A nanobody against glycine cleavage system protein H

An arginine sits on an exposed strand of our target, offering a partner both a positive charge and a long side chain to lie against. The target is glycine cleavage system protein H from a Candidatus Bathyarchaeota archaeon, and the binder is a nanobody.

Target sequence: MPTWETISIQKRLLEEVESLVRKGYYLCVSEFVTEAVQNLLEKIWRERKRLLYTRKHAWIENALGKTRVGLSEYAAKRLKTIIDVRTGDTGQIIKQGEPLALLETTSNRLFVLFSPVSGKINRVNERVLEEPYLINEDAYGVGWIVEISPLNFEIEKEQLLKFEDYNNWVNSLQGRLLQR

Starting nanobody: DVQLVESGGGLVNPGGSLRLSCAASGRTFSTYNMGWFRQAPGKEREFVVAINPDGLIIDAVSLEGRFTISRDNAKNTVYLQINSLRPEDTAVYYCASDVSGFGRSRLVRQDADYWGQGTLVTVSS

The predicted pose of the binder on its target:
Amino acid sequence: MPTWETISIQKRLLEEVESLVRKGYYLCVSEFVTEAVQNLLEKIWRERKRLLYTRKHAWIENALGKTRVGLSEYAAKRLKTIIDVRTGDTGQIIKQGEPLALLETTSNRLFVLFSPVSGKINRVNERVLEEPYLINEDAYGVGWIVEISPLNFEIEKEQLLKFEDYNNWVNSLQGRLLQR
Amino acid sequence: DVQLVESGGGLVNPGGSLRLSCAASGRTFSTYNMGWFRQAPGKEREFVVAINPDGLIIDAVSLEGRFTISRDNAKNTVYLQINSLRPEDTAVYYCASDVSGFGRSRLVRQDADYWGQGTLVTVSS
């Protein structure tokens, strides 16, 4: 038998769910809530699964046209607070594996972010230049660093990792004890 | 001209540590950017870590600081401490210098003025 726990929700929302149960759309409140949580969790992980990653902790959106590039959440946590970001210039052509950005941390280190693909830098995230800590706070969202127009994406993306493979790579760096 | 001589390589068990040294000749070592590279069998050489004259560290390989670079300007020597060694760390490790000395390091792009001969690090599998 599955293990169950109790939670609190707003009464008004519960009343709406109870109405759906009375109409026969769901067997019970617990079924509705379980499905809602499963759907939300799937959406969150789907968004991470829409990115491609490198073993050097860059991510890029798997999308056509202009795509954003940034530092993985795992790397951002390990680097601690990022206090300065230096990037390539708008209009610059970068080859896959070339340095794209230097991230200065509070530990007096510069970490090199290498470009996941060859492309032209379309723009730099000016907000991150002014507020580098956004990389730590929201690495996959507002913490994007550059937007690039890939030159050879369909070929080069075959060298990139999907989320599951990146996660496995990261776990191998920490030893398998952390997987539990 | 600058000559760079690495030492300290060897065979080590997984989880072990090694300290590599790079002795530099030259009168102005204290103004150079110094770095370490590695080349695994069948792979291209890759940048590992560098240290500029002011002690700023540029790191490309380890987020957790398994690779620690330091320099001793009085001895014209740069060191690489490698901890928690893994089989994928097996490579020939090269010392390199960038004599420009500017804060922006050409070493990240493998644009070094002088290279050592390399020292082999083997991590048993």
């Amino acid at each position: 038998m599955p293990t169950w726990e109790t939670i609190s929700i707003q009464k008004r929302l519960l009343e709406e769910v109870e109405s759906l149960v009375r109409k026969g759309y769901y067997l019970c409140v617990s079924e509705f809530v379980t499905e809602a949580v499963q759907n939300l969790l799937e959406k969150i992980w789907r968004e991470r699964k829409r990115l491609l990653y490198t073993r050097k902790h860059a991510w890029i959106e798997n999308a056509l046209g202009k795509t954003r590039v940034g530092l993985s959440e795992y790397a951002a946590k390990r680097l601690k607070t990022i206090i300065d970001v230096r990037t390539g210039d708008t209009g610059q052509i970068i080859k896959q594996g070339e340095p794209l950005a230097l991230l200065e941390t509070t530990s007096n280190r510069l970490f090199v972010l290498f470009s996941p693909v060859s492309g032209k830098i379309n723009r730099v995230n000016e907000r991150v230049l002014e507020e580098p800590y956004l990389i730590n706070e929201d690495a996959y969202g507002v913490g994007w660093i550059v937007e690039i127009s890939p030159l050879n994406f369909e070929i080069e993306k075959e060298q990139l990792l999907k989320f599951e493979d990146y996660n496995n790579w990261v776990n191998s760096l920490q030893g398998r004890l952390l997987q539990r | 001209d600058v000559q760079l001589v690495e030492s300290g390589g060897g065979l080590v068990n997984p989880g072990g540590s090694l300290r590599l040294s790079c002795a530099a000749s030259g009168r102005t070592f204290s103004t150079y950017n110094m770095g370490w590279f590695r080349q695994a069998p069948g792979k291209e050489r890759e940048f590992v870590v560098a240290i500029n004259p002011d002690g700023l560290i540029i790191d490309a390989v380890s987020l957790e600081g398994r690779f620690t670079i330091s320099r001793d300007n009085a001895k014209n020597t740069v060191y690489l401490q490698i901890n928690s060694l893994r089989p994928e760390d097996t490579a020939v490790y090269y010392c390199a210098s960038d004599v420009s000395g500017f804060g922006r390091s050409r070493l990240v792009r493998q644009d070094a003025d002088y290279w050592g001969q390399g020292t082999l690090v083997t991590v048993s599998s």

Numbering runs sequentially along each chain, with no antibody scheme. All structures and binding effects here are predictions, so experiments might show something different.

At the start, the nanobody's CDR2 loop pairs with the strand bearing that arginine, target Arg109, while CDR3 covers a hydrophobic patch around target Pro99.

Our first variant combines L56F, I57E and R109D. Binder Leu56 touches target Asn108 and Leu110, Ile57 lies against target Arg109, and the binder's own Arg109 pairs with target Glu98. Computed binding goes down sharply, with no reliable placement of the nanobody. Putting an acid near Glu98 may contribute.

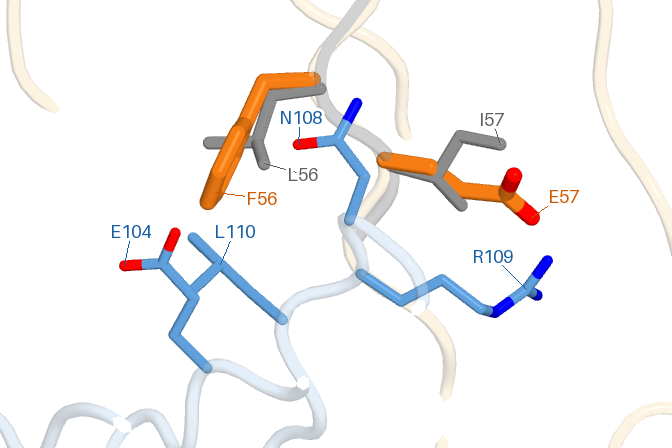
L56F and I57E are overlaid on the earlier pose near target Asn108, Arg109 and Leu110, with old side chains gray, new ones orange and target residues blue. Only one of the repeated predictions is pictured each time, with dashes for its possible hydrogen bonds; the text goes by what most predictions agree on, which may be fewer bonds.

Next come G55D, D59N and V108A. Binder Gly55 grazes target Asn108, Asp59 forms a salt bridge with target Arg109, and Val108 rests on target Pro99, Val112 and Phe114. The predicted loss is large and the pose uncertain, perhaps because a charge pair and some hydrophobic bulk go together.

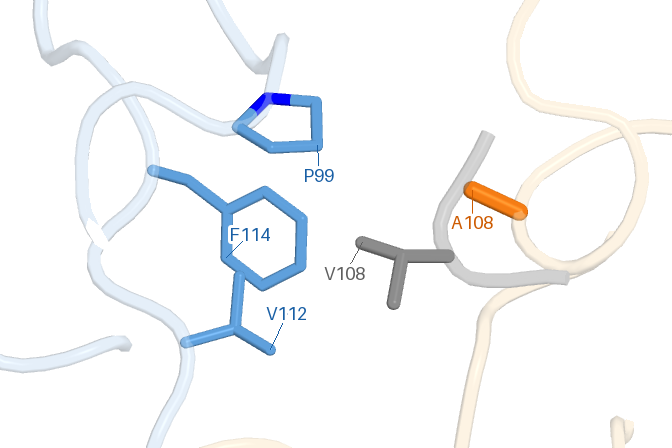
V108A is overlaid on the earlier pose beside target Pro99, Val112 and Phe114.

V108L alone enlarges that valine on the Pro99 patch. It scores far below the start. No dependable complex emerges, which suggests leucine fits poorly in this version of the loop.

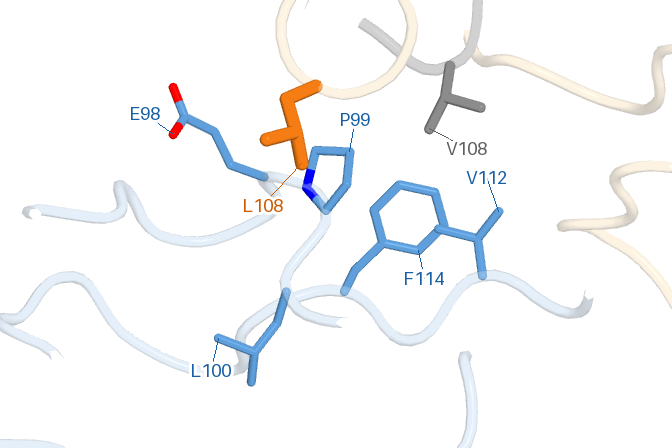
V108L is superimposed near target Pro99, Val112 and Phe114.

I57R, D59E and R109D alter both binder residues lying against target Arg109, plus the partner of target Glu98. They are predicted to impair binding severely, leaving the pose unresolved. Like charges could now meet at both sites.

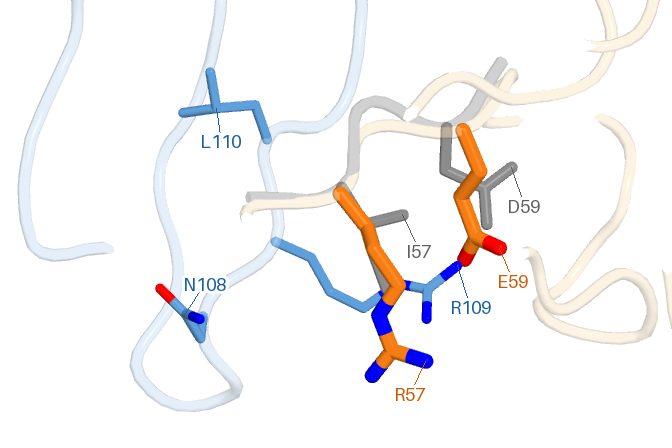
D59E and I57R are superimposed near target Asn108, Arg109 and Leu110.

V108S replaces the valine against target Pro99, Val112 and Phe114. The result is a large predicted loss, without a trustworthy pose. A small, polar serine probably covers this oily surface badly.

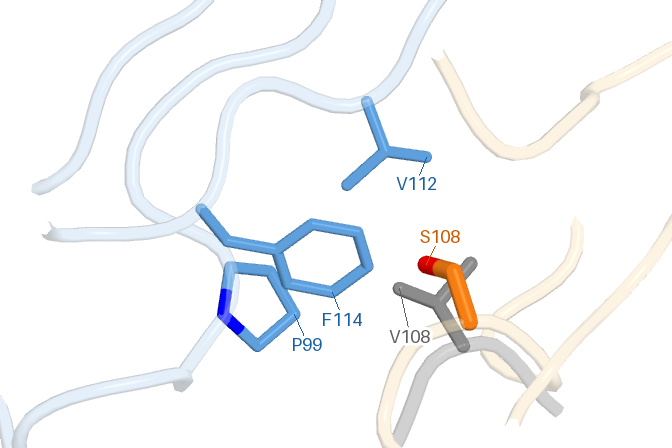
V108S is overlaid beside target Pro99, Val112 and Phe114.

G55N, L56F and D59N change binder residues facing target Asn108, Leu110 and Arg109. Computed binding falls steeply, and the model cannot settle on a complex. Asparagine keeps aspartate's shape without its charge, so the missing salt bridge is one suspect.

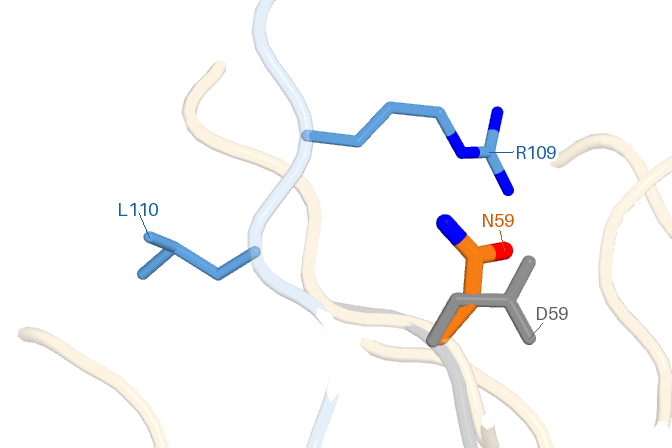
D59N is overlaid beside target Arg109 and Leu110.

Now take G55K and R104S. Binder Gly55 only brushes target Asn108, and Arg104 has no stable partner. This variant scores above the start and becomes the working design. Lys55 still only brushes Asn108 and Ser104 makes no lasting contact, so the contacts do not explain the gain.

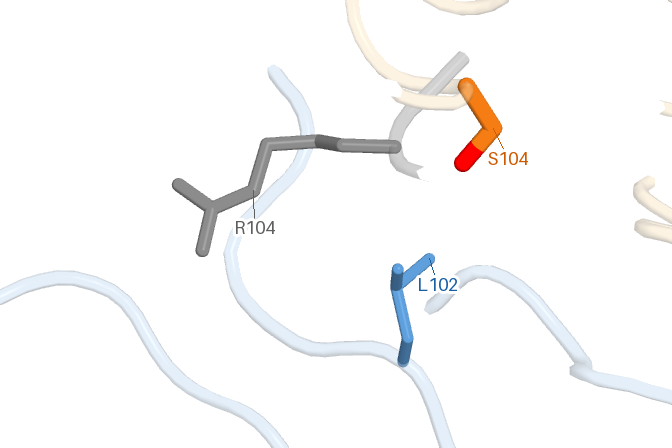
R104S is shown with target Leu102.

L56Y, D59S and S104V replace the leucine on target Leu110, the aspartate paired with target Arg109, and the unengaged serine. The variant scores far below the working design and cannot be placed reliably. Losing the charge pair may again matter, as may the bulkier ring.

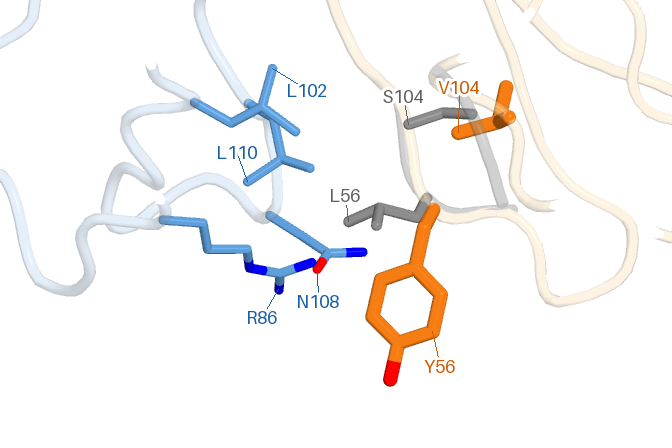
L56Y and S104V are superimposed near target Arg86, Leu102, Asn108 and Leu110.

L56G, S104A and V108G trim that serine and remove the side chains touching target Leu110 and the Pro99 patch. We see a large predicted loss and no clear pose. The glycines likely give up hydrophobic contact while loosening both loops.

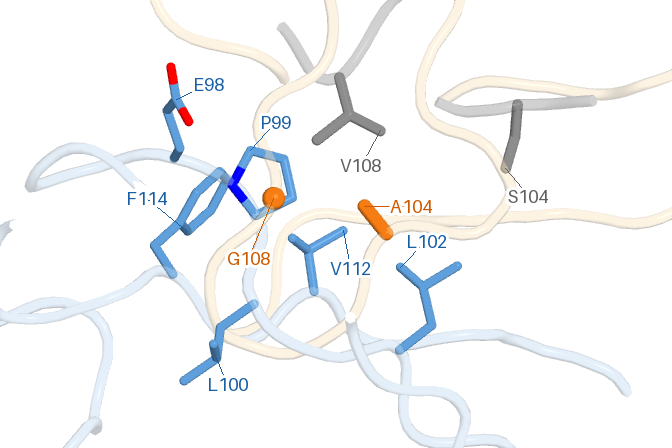
V108G and S104A are overlaid near target Pro99, Leu102, Val112 and Phe114.

G101P, G103Y and V108L replace two CDR3 glycines without steady contacts and the valine on the Pro99 patch. Computed binding goes up, and all three are carried forward. Binder Tyr103 lies against target Arg86, Leu102 and Leu110, Leu108 meets target Pro99 and Leu102, and Pro101 stays unengaged. Elsewhere, binder Ile58 reaches target Leu102 and binder Glu88 pairs with target Arg176, while a hydrogen bond to target Leu173 goes. Since V108L alone scored so poorly, its effect seems to depend on the surrounding sequence.

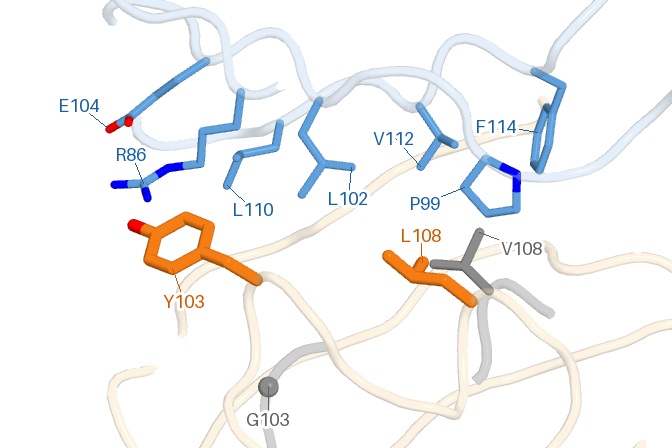
V108L and G103Y are shown with target Arg86, Pro99, Leu102 and Leu110.

Y103G removes just the ring lying on target Arg86, Leu102 and Leu110. It is predicted to impair binding greatly. Glycine holds none of those contacts, and binder Ile58 loses Leu102 too. This isolates the tyrosine as important here, probably because it extends the buried surface.

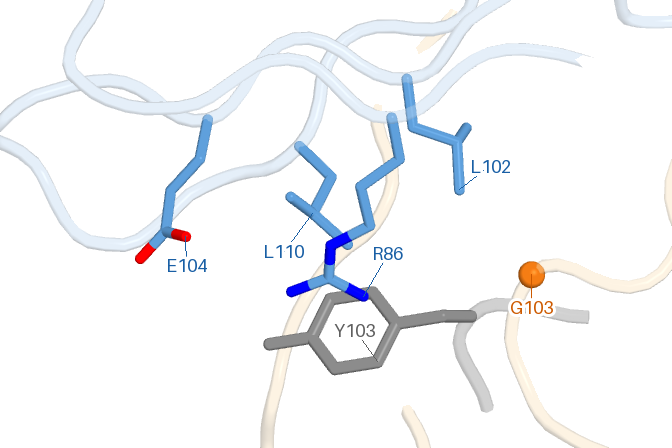
Y103G is shown with target Arg86, Leu102 and Leu110.

D59Q changes only the aspartate that pairs with target Arg109 and makes backbone hydrogen bonds to target Leu110 and Val112. Computed binding drops a long way, and no convincing pose remains. A longer, neutral side chain apparently cannot stand in for this short acid.

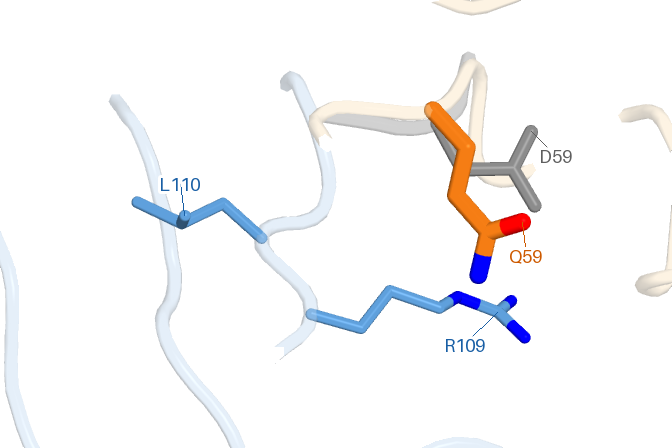
D59Q is superimposed beside target Arg109 and Leu110.

I57V takes one carbon from the isoleucine against target Arg109. This brings a predicted gain and joins the working design. Val57 keeps that contact and the backbone bond to target Leu110, while binder Ile58 gains contact with target Val112, and binder Glu64 with target Arg78. Valine suits strands, and its smaller size may let this one settle closer.

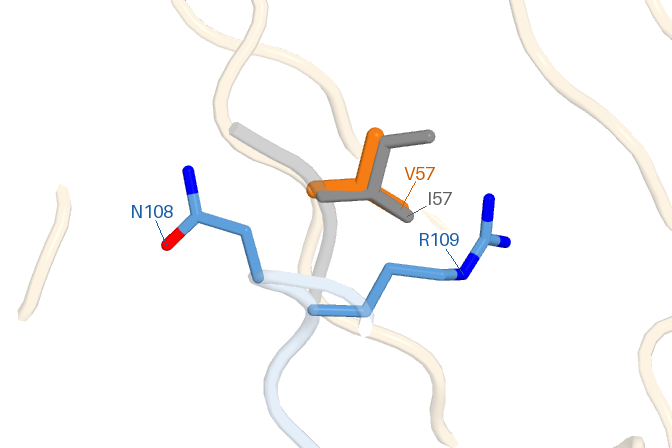
I57V is shown with target Asn108 and Arg109.

I58W and D59I replace the isoleucine nestled among target Leu102, Leu110 and Val112, and the acid paired with target Arg109. The predicted loss is large, with the pose undetermined. Tryptophan may be too big, though losing Asp59 could be enough.

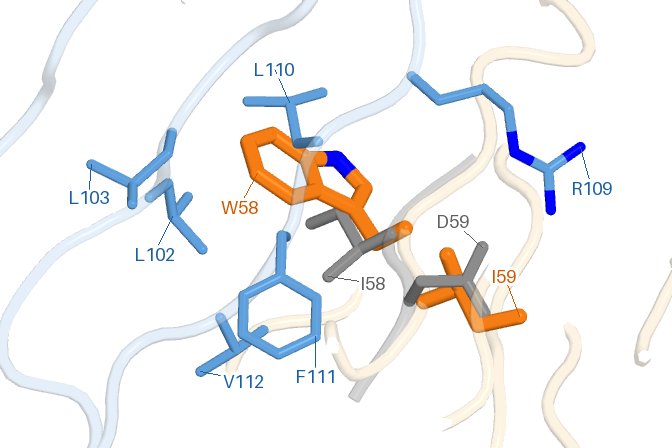
I58W and D59I are overlaid near target Leu102, Arg109, Leu110 and Val112.

Y103F removes the hydroxyl from the ring on target Arg86, Leu102 and Leu110. It scores below the working design. Phenylalanine touches the same residues, but binder Ile58 loses target Val112 and binder Arg109 loses target Pro99. The hydroxyl may help position the loop, although no hydrogen bond partner is evident.

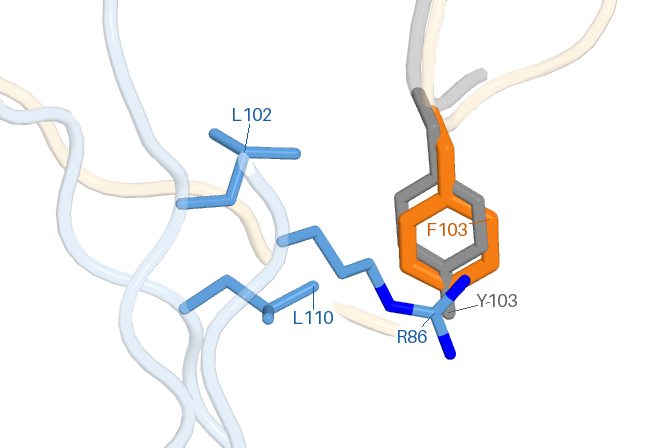
Y103F is shown with target Arg86, Leu102 and Leu110.

L56R and L108M change two binder leucines, the first touching target Asn108 and Leu110, the second now touching only target Pro99. The pair is predicted to improve binding and is kept. Arg56 trades the old contacts for a salt bridge with target Glu104, and Met108 spans target Pro99, Leu102 and Val112, though the bridge to target Arg176 disappears. The new charge pair, the flexible methionine or both could be responsible.

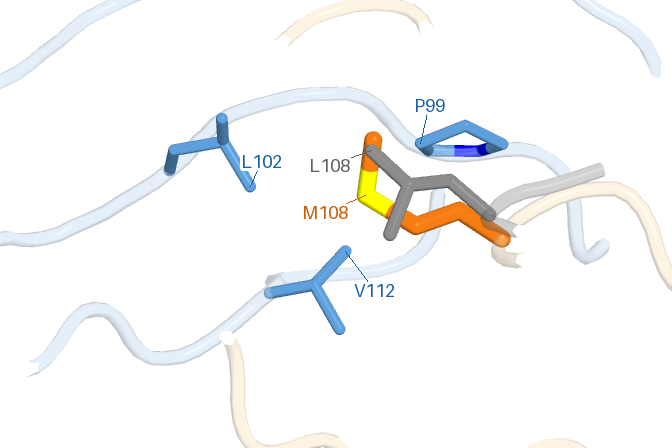
L108M is shown with target Pro99, Leu102 and Val112.

I58V, D59S and R109K alter the isoleucine among target Leu102, Leu110 and Val112, the partner of target Arg109, and the arginine resting on target Pro99. Computed binding goes far down, without a credible pose. Loss of the aspartate is a likely contributor.

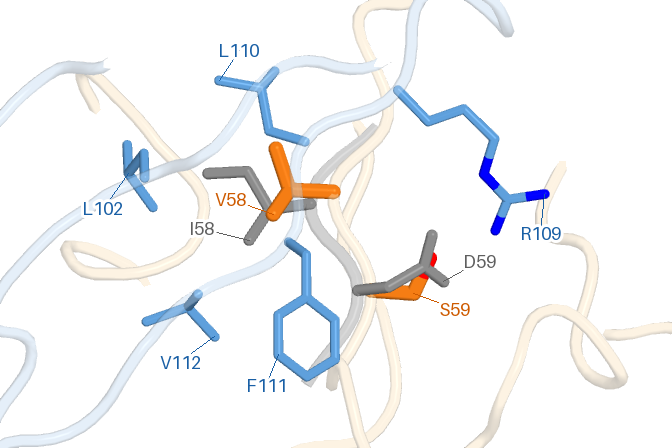
D59S and I58V are superimposed near target Leu102, Arg109, Leu110 and Val112.

V57I, Y103R and M108L change the valine beside target Arg109, the ring on target Arg86, Leu102 and Leu110, and the methionine on the Pro99 patch. This variant scores far below the working design. Ile57 keeps the valine's contacts, but Leu108 touches only target Leu102. Arg103 forms salt bridges with target Asp84 and Glu104, yet sits near the positive Arg86 and leaves both leucines. Repulsion and lost hydrophobic contact plausibly outweigh the new bridges.

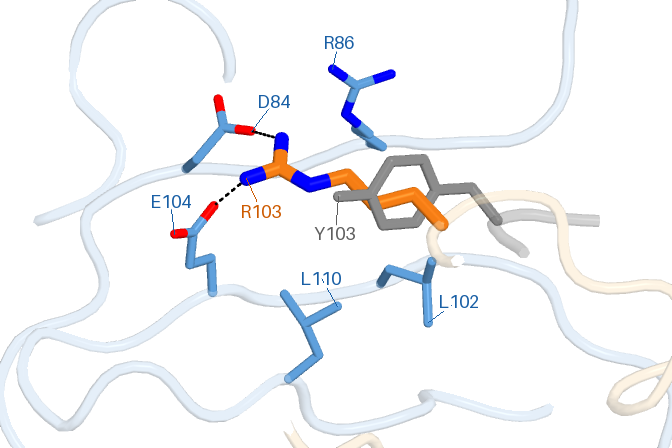
Y103R is shown with target Asp84, Arg86 and Glu104.

The best design overall therefore carries G55K, L56R, I57V, G101P, G103Y, R104S and V108M. Its predicted binding is far above the start's, and its interface is modelled with confidence.

Final nanobody: DVQLVESGGGLVNPGGSLRLSCAASGRTFSTYNMGWFRQAPGKEREFVVAINPDKRVIDAVSLEGRFTISRDNAKNTVYLQINSLRPEDTAVYYCASDVSPFYSSRLMRQDADYWGQGTLVTVSS

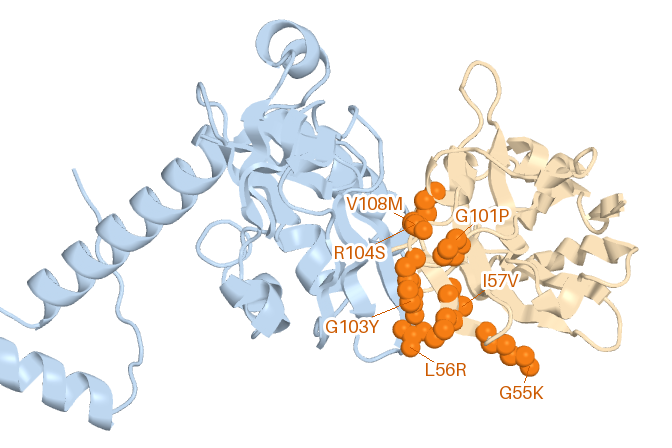
The whole final complex is shown with the target pale blue, the binder pale orange and side chains that differ from the start as orange spheres.

So what does this target want? The predictions favor a CDR2 strand bonded to the backbone of target Leu110 and Val112, with a small branched Val57, an aliphatic Ile58, and Asp59 facing target Arg109. They favor tyrosine at binder position 103, over phenylalanine and far over glycine. As a pair, they favor Arg56 near target Glu104 and a hydrophobic Met108 on the Pro99 patch. The framework supplies contacts that no variant tests: binder Leu63 nestles by target Tyr74, Leu79 and Phe111, while binder Glu46 and Glu64 pair with target Lys56 and Arg78.

The predictions argue against replacing binder Asp59, putting a tiny or polar residue at position 108, or adding salt bridges at the cost of hydrophobic cover. Aromatics at binder position 56 and an acid at 109 also look unfavorable, though they appear only alongside other changes.